# Shaping a nanobody against a Saccharibacillus response regulator

The nanobody covers a mostly helical surface of a response regulator from Saccharibacillus. A helix near the target's C-terminus and neighbouring loops present a patch of leucine, isoleucine and glycine, bordered by charged side chains.

Target sequence: MKKTMWEILYREDDYYNLLAMRYAFEKKLPHLKLLESVTVEEGIEIARRQRPCLVLTDLKFAGMDGYQGLQELRRLPLTRDIPVWALSAYLPDKSMWLRERAGFDECFAKPIEMKVFLKQLGSFIGGLSALREDARAPRQSEKW

Starting nanobody: EVQLVESGGGLVQAGGSLRLSCVASGITDDTDIQAWYRQPPGNERDWVATIIDDDTFYADSVKGRFTVSRDNAKNTLYLQMNSLEPEDTATYYCWDLERLIWGQGTLVTVSS

Here is the predicted structure of the unmutated complex.
């Protein structure tokens, strides 16, 4: 399948958090596609099939938790390079550990400060979009 | 269909100022999330500044020298660039995150 849309997977089992993120995407980011899962196991399967450009995950789940989910994504060739951002109620005290030792690419405290999150997401998508444009556009005569 | 058109680039001496504009055509009035990027010759596009509603965010290299603002009545995003340095030489692009579109770019050249 040729992917022309930026897809972001959100792994969250709290109904109100799911609704809040849906609303933010529908109102502020209507051209990004939000993929949702309520379990980590379901999220891993969606990530294998859809290969989203980013995974957002809560850390606490009844079955496989968000730490185990990260390790499973890193184990699988198709998903090992997908960036994974953690959402945690215990930040900021754990942020360095989550990135440096657990291996998350970013982390955010819950409840999410939506403007800060949107700025970070915008920078991430902008960076990917800029690389895609550079790969399509640059010719030697256009350097300068 | 929305298009973004940058203007205001040109040649300026170090220490000088320029104001860039990005006009959105064919558009809704309420664009919430926009940014400026720049591409130095032979390099990747680098983030410069972002505006979300009324809040602004800046790359460390431009803080205190550049100001992003928006005029929703004119569907225009601005970048005021002061105290320009040769390292600011780049093609400047506007980026609309909400619509995932880039402008065509405007060249800024800062001579020493």
């Amino acid at each position: 399948m040729k992917k022309t849309m930026w897809e972001i997977l959100y792994r969250e089992d709290d109904y109100y958090n799911l609704l809040a993120m849906r609303y933010a995407f529908e109102k502020k980011l209507p051209h990004l596609k939000l993929l949702e899962s309520v379990t980590v196991e379901e999220g891993i399967e969606i990530a294998r099939r859809q290969r989203p450009c980013l995974v957002l995950t809560d850390l606490k789940f009844a079955g496989m938790d968000g730490y185990q989910g990260l390790q499973e994504l890193r184990r699988l060739p198709l998903t090992r390079d997908i960036p994974v951002w953690a959402l945690s109620a215990y930040l900021p005290d754990k942020s360095m550990w989550l990135r440096e030792r657990a291996g998350f690419d970013e982390c955010f405290a819950k409840p999410i400060e939506m403007k800060v999150f949107l700025k970070q997401l915008g920078s991430f998508i902008g960076g990917l979009s800029a690389l895609r444009e550079d790969a399509r556009a640059p010719r030697q005569s256009e350097k300068w | 269909e929305v298009q973004l058109v940058e203007s205001g680039g040109g040649l300026v001496q170090a220490g000088g100022s320029l104001r860039l504009s990005c006009v959105a055509s064919g558009i809704t009035d309420d664009t919430d999330i926009q940014a400026w990027y720049r591409q130095p010759p032979g390099n990747e596009r680098d983030w410069v500044a972002t505006i979300i509603d009324d809040d602004t965010f800046y790359a460390d290299s431009v803080k205190g020298r550049f100001t992003v603002s928006r005029d929703n009545a004119k569907n225009t995003l601005y970048l005021q660039m002061n105290s320009l340095e040769p390292e600011d030489t780049a093609t400047y692009y506007c980026w609309d995150l909400e619509r995932l579109i880039w402008g065509q770019g405007t060249l800024v050249t800062v001579s020493s």

Numbering is sequential along each chain and follows no antibody scheme. All structures and binding effects here are computed, and would need experiments to confirm them. Each step modifies the running best, initially the starting nanobody, and is compared with it.

## 1. D53->N

Binder D53, in CDR2, forms salt bridges with target K28 and K115. Can neutral asparagine take its place?

Predicted affinity is lower, and D53 stays. The variant cannot be placed reliably, but the similar size of the two side chains suggests that the charge matters.

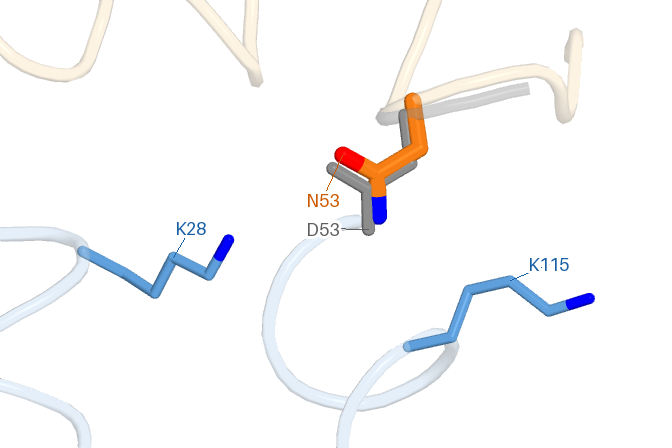
D53->N near target K28 and K115, with the old side chain gray, the new one orange and target residues blue. These views use one predicted model apiece and draw its polar contacts as dashes; the discussion ignores those that don't recur across predictions.

## 2. L97->I

In CDR3, L97 rests against target L29, G122 and I125. What happens with its isomer, isoleucine?

The variant is inferior by the score and is dropped. Its binding geometry is uncertain. Both residues are hydrophobic, so shape is the likely difference.

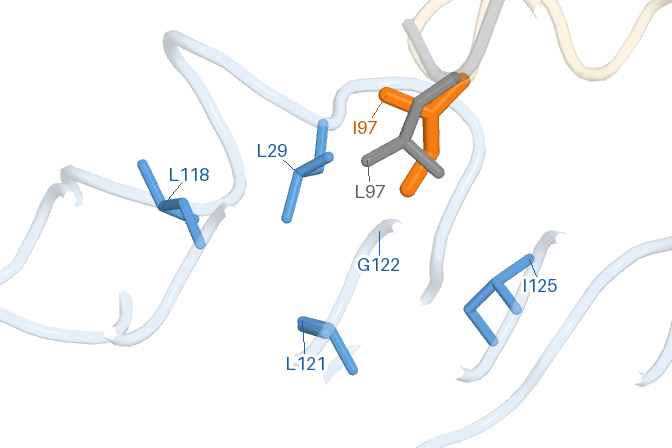
L97->I among target L29, G122 and I125.

## 3. L97->V

How does the smaller valine fare where L97 meets target L29, G122 and I125?

Predicted affinity is essentially unchanged, so leucine remains. Valine only grazes target L29 and G122, and the contacts do not explain why it is tolerated when isoleucine is not.

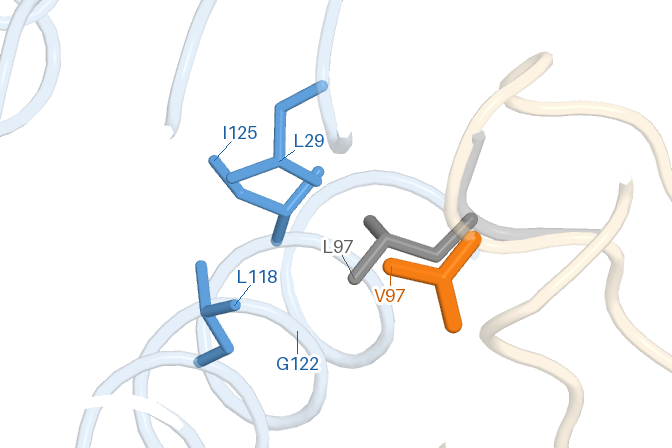
L97->V beside target L29, G122 and I125.

## 4. L100->I

L100, also in CDR3, lies against target W6, H31 and L32. Does isoleucine make a difference here?

The two designs are comparable by the score, and L100 stays. Isoleucine loses target L32 while binder W95 gains target I125, changes that may offset each other.

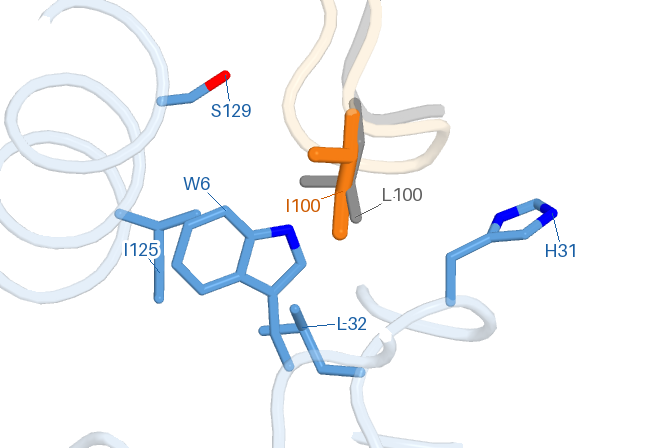
L100->I with target W6, H31 and L32.

## 5. T56->E + E98->I + R99->L

T56 in CDR2 has no lasting target contact. In CDR3, E98 touches target P30 and makes a backbone hydrogen bond to target H31, which binder R99 also touches. What follows from replacing all three?

Predicted affinity is much lower, and none is kept. No dependable pose emerges. Two new hydrophobic residues may disturb CDR3, though the mutations' effects cannot be separated.

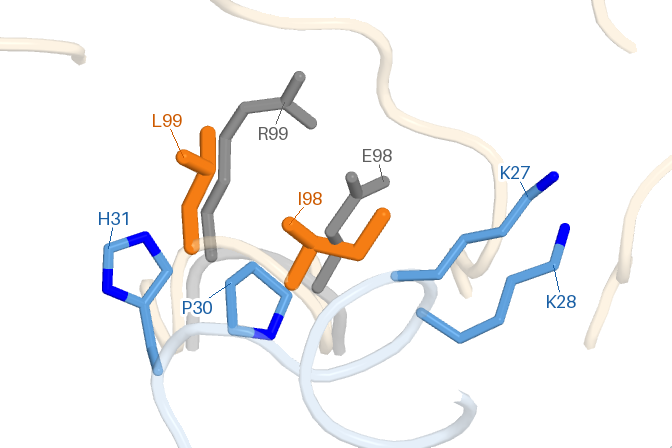
E98->I and R99->L near target K28, P30 and H31.

## 6. L97->F

What if an aromatic ring replaces L97 against target L29, G122 and I125?

Predicted affinity is higher, making this the running best. F97 keeps those partners and reaches target L32 and L121, probably filling the hydrophobic hollow beside the glycine more completely. Binder D32 stops leaning on target K28 but keeps their salt bridge.

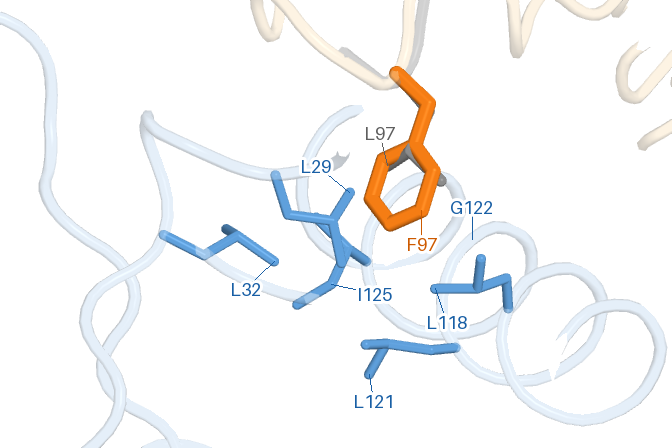
L97->F among target L29, L32, L121, G122 and I125.

## 7. D53->R

D53 pairs with target K28 and K115. How does the interface respond to arginine?

By the score, the variant is far inferior, and aspartate stays. Its placement is unreliable, but repulsion from the lysines would fit a larger loss than asparagine causes.

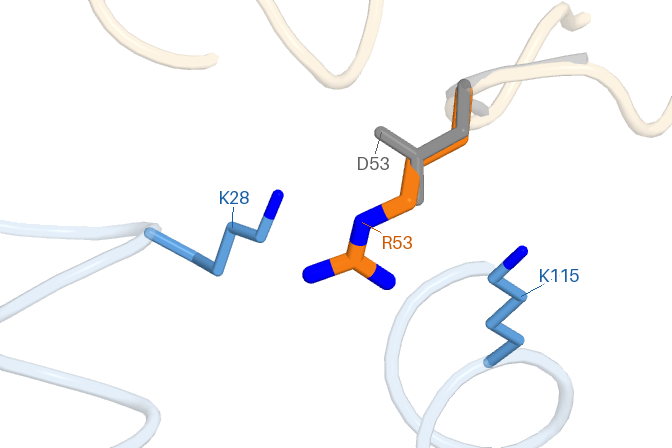
D53->R, overlaid on the earlier design's pose, near target K28 and K115.

## 8. D32->Q + E98->W + L100->H

D32 in CDR1 forms a salt bridge with target K28, E98 has a backbone hydrogen bond to target H31, and L100 touches target W6, H31 and L32. What does changing them together do?

The set gives much lower predicted affinity and is discarded. With no trustworthy pose, lost charges, added bulk and a more polar position 100 all remain possible causes.

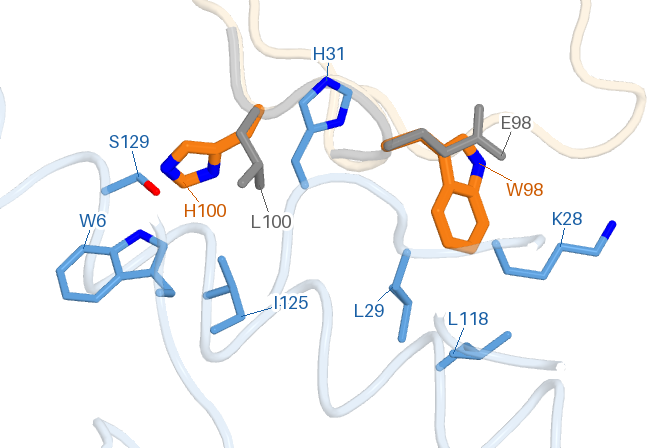
L100->H and E98->W near target W6, K28 and H31.

## 9. I52->V

I52 in CDR2 sits against target L118 and K119. Does removing one carbon matter?

Valine is superior by the score and joins the running best. It touches target K115 and K119 and leaves target L118. The shorter side chain may let CDR2 settle more comfortably against the lysines' hydrocarbon stems.

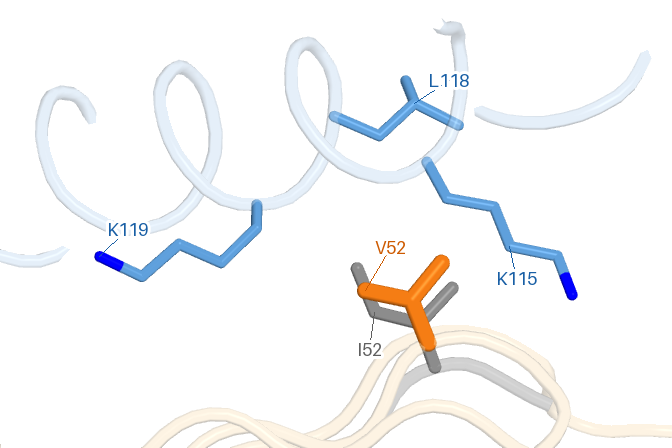
I52->V beside target K115, L118 and K119.

## 10. W95->K

W95 in CDR3 covers target I125 and G126. Can lysine serve here?

Predicted affinity is far lower, so W95 remains. The bound arrangement is unresolved. Glycine leaves the helix backbone exposed, and a broad ring probably covers it better than a flexible, charged chain.

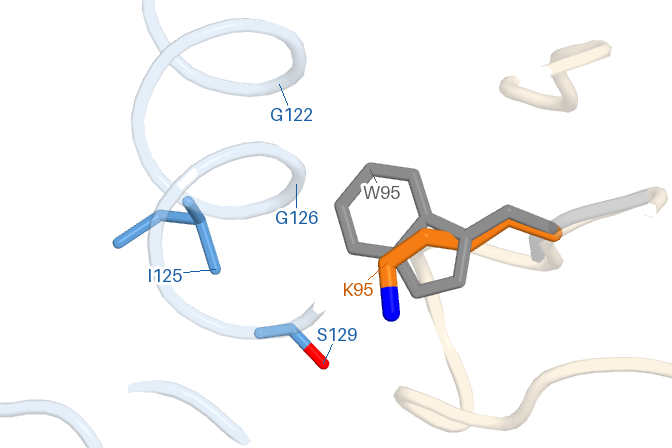
W95->K, overlaid on the earlier design's pose, near target I125, G126 and S129.

## 11. I33->Y

I33 in CDR1 touches target L118. What does a larger, hydroxyl-bearing ring do?

It is inferior by the score and is not kept. Y33 touches target L118, K119 and G122, with hydrogen bonds to the target backbone at K119 and S123, while binder Y37 gains target A130. However, binder W47 and T50 lose target K119, and binder E44 loses target L131. The ring may gain its contacts at the expense of the wider fit.

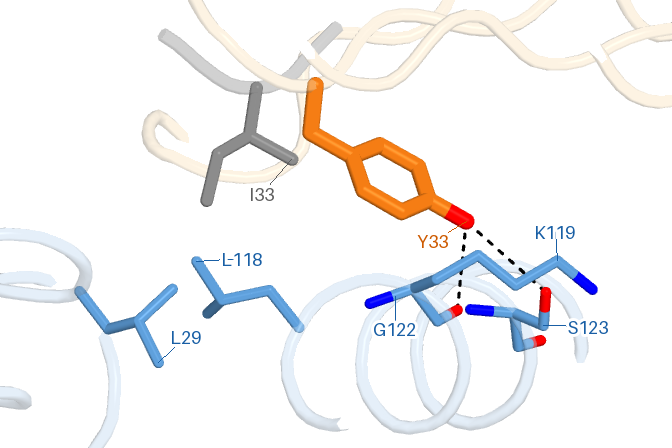
I33->Y beside target L118, K119, G122 and S123.

## 12. D32->E + D53->E + L100->Y

D32 now has no stable partner, D53 pairs with target K28 and touches target K115, and L100 meets target W6, H31 and L32. How do longer side chains fare?

Predicted affinity is much lower, and all three are dropped. No pose is well supported. Charge is preserved, so added length or bulk at one or more sites may be responsible.

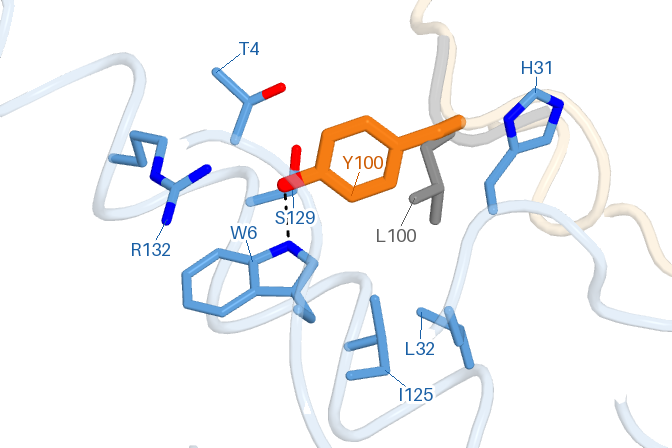
L100->Y near target W6, H31 and L32.

## 13. E98->W

E98 now only brushes target K28, P30 and H31. What does tryptophan do on its own?

The result is far inferior by the score, and E98 stays. The variant has no clear placement. Even a lightly engaged position may lack room for a bulky ring, which could also contribute to the loss in step 8.

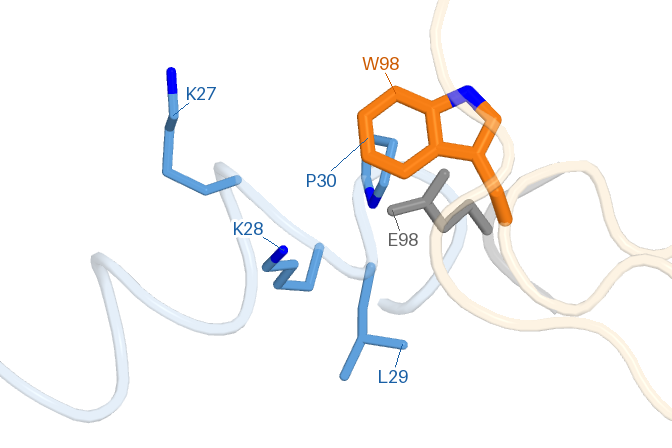
E98->W near target K27, K28, L29 and P30.

## 14. D29->F + Q34->T + E98->T

Binder D29 and Q34, in CDR1, have no regular target partners, while E98 skims target K28, P30 and H31. What comes of this combination?

Predicted affinity is higher, and all three enter the running best. T98 rests against target K28 and hydrogen-bonds to its backbone, and binder T31 gains a backbone hydrogen bond to the same lysine. These bonds may anchor the loops. Binder F29 and T34 make no lasting contact but could act indirectly, so the credit belongs to the set.

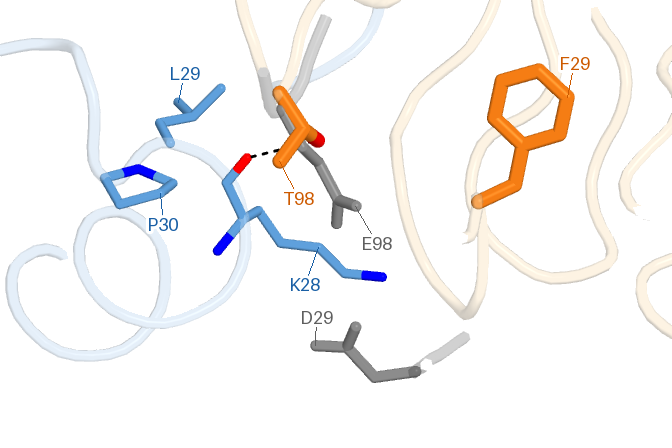
E98->T and D29->F with target K28, L29 and P30.

## 15. T31->I + T98->I + L100->I

T31 and T98 both hydrogen-bond to target K28, and L100 touches target W6, H31 and L32. What if all become isoleucine?

This design is far inferior by the score and is set aside. I31 loses steady contact, I98 touches target P30 instead, and I100 loses target L32. Since L100->I alone is neutral in step 4, the lost hydrogen bonds are the likelier cause.

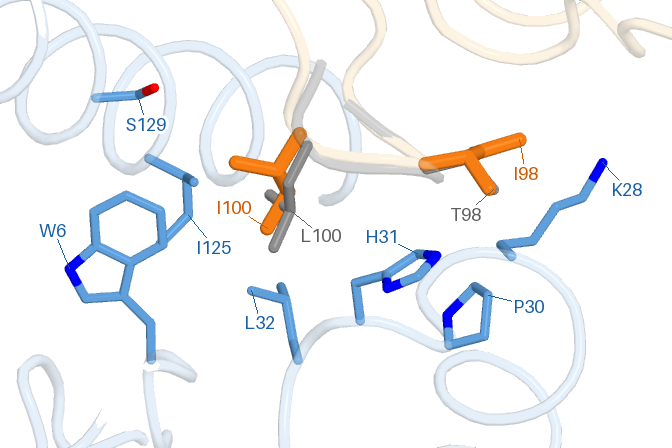
L100->I and T98->I near target W6, K28, P30 and H31.

## 16. D32->P + V52->I + F97->L

D32 has no steady partner, V52 touches target K115 and K119, and F97 fills the hollow around target G122. How does proline combine with the original residues at 52 and 97?

Predicted affinity is much lower, and the running best stands. I52 regains target L118, but L97 loses target L32 and L121. Binder T31 loses its hydrogen bond to target K28, and binder T98 its packing there. Undoing two earlier gains probably hurts, and P32, still without a partner, may reshape CDR1.

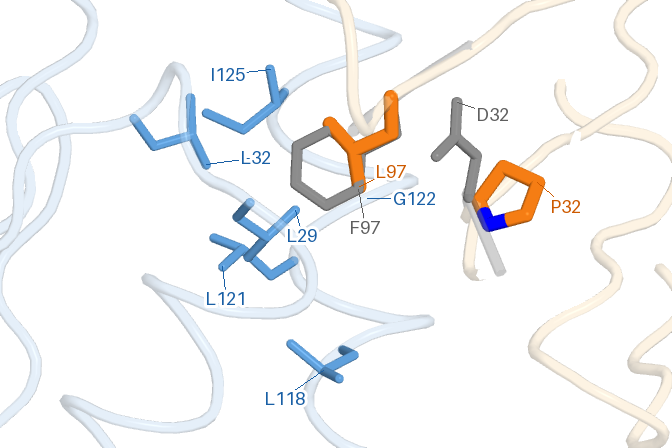
F97->L and D32->P with target L29, L32, L121 and I125.

## 17. D54->G + F97->Q + L100->D

D54 in CDR2 grazes target K115. F97 contacts target L29, L32, L121, G122 and I125, and L100 meets target W6, H31 and L32. What happens with a glycine and two polar replacements?

Predicted affinity is about the same, and the set is not adopted. G54 has no steady contact. Q97 touches target L29 and G122 and forms backbone-mediated hydrogen bonds with target H31 and L118. D100 touches target H31, hydrogen-bonds to target S129 and forms a salt bridge with target R132. Together with new contacts from binder D53 and W95, these may compensate for lost hydrophobic packing.

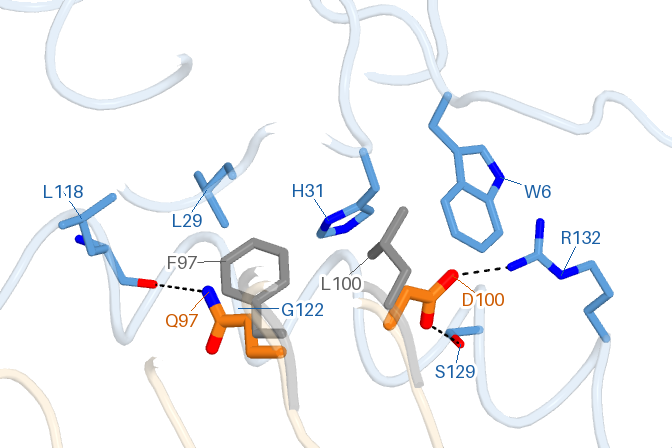
F97->Q and L100->D near target H31, L118, S129 and R132.

## 18. T98->G

T98 lies against target K28 and hydrogen-bonds to its backbone. What does removing the side chain do?

Glycine is inferior by the score, so threonine stays. G98 makes a backbone hydrogen bond to target H31 instead, and binder I33 also loses target K28. This suggests that threonine helps hold that edge of the interface together.

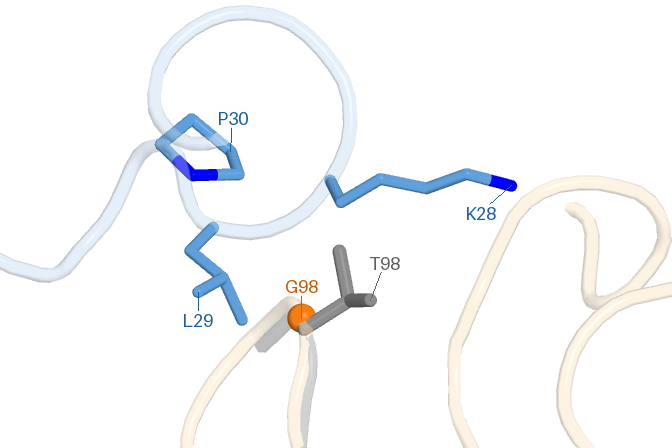
T98->G beside target K28, L29 and P30.

## What this target wants from a binder

The best design overall carries D29->F + Q34->T + I52->V + L97->F + E98->T. Its predicted affinity is much higher than that of the starting nanobody, and its interface is modelled with confidence.

Final nanobody: EVQLVESGGGLVQAGGSLRLSCVASGITFDTDITAWYRQPPGNERDWVATIVDDDTFYADSVKGRFTVSRDNAKNTLYLQMNSLEPEDTATYYCWDFTRLIWGQGTLVTVSS

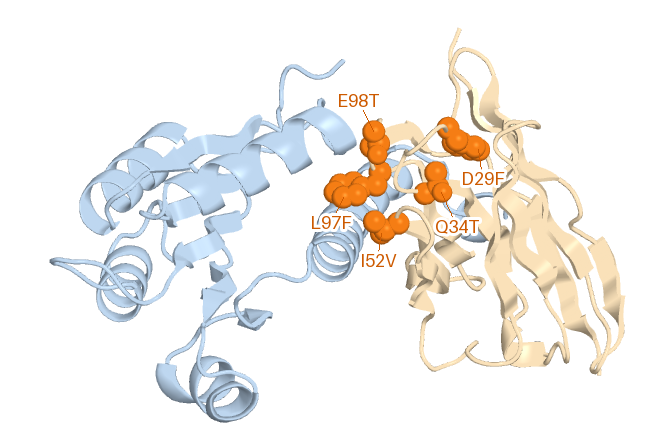
The final complex, with the target pale blue, the binder pale orange and side chains that differ from the start as orange spheres.

At the centre, the predictions favor aromatic residues over the glycine-bearing helix: binder F97 in the hollow around target G122, and binder W95 across target G126. Binder L100 extends this cover to target W6, H31 and L32. Polar residues at 97 and 100 break even in one combination that supplies new hydrogen bonds and a salt bridge.

At the lysine-rich rim, the predictions favor compact binder side chains: acidic D53, hydrophobic V52 and hydrogen-bonding T98. Binder D55 pairs with target K115, while framework Y37, Q39, R45, W47 and W102 line the helix, although alternatives at these positions are untested.

The predictions argue against removing or reversing the charge at binder position 53, and against lysine at 95, isoleucine at 97, tyrosine at 33, and tryptophan or glycine at 98. They favor side chains that fit while preserving their neighbours' interactions, since extra contacts from one residue can come with losses elsewhere.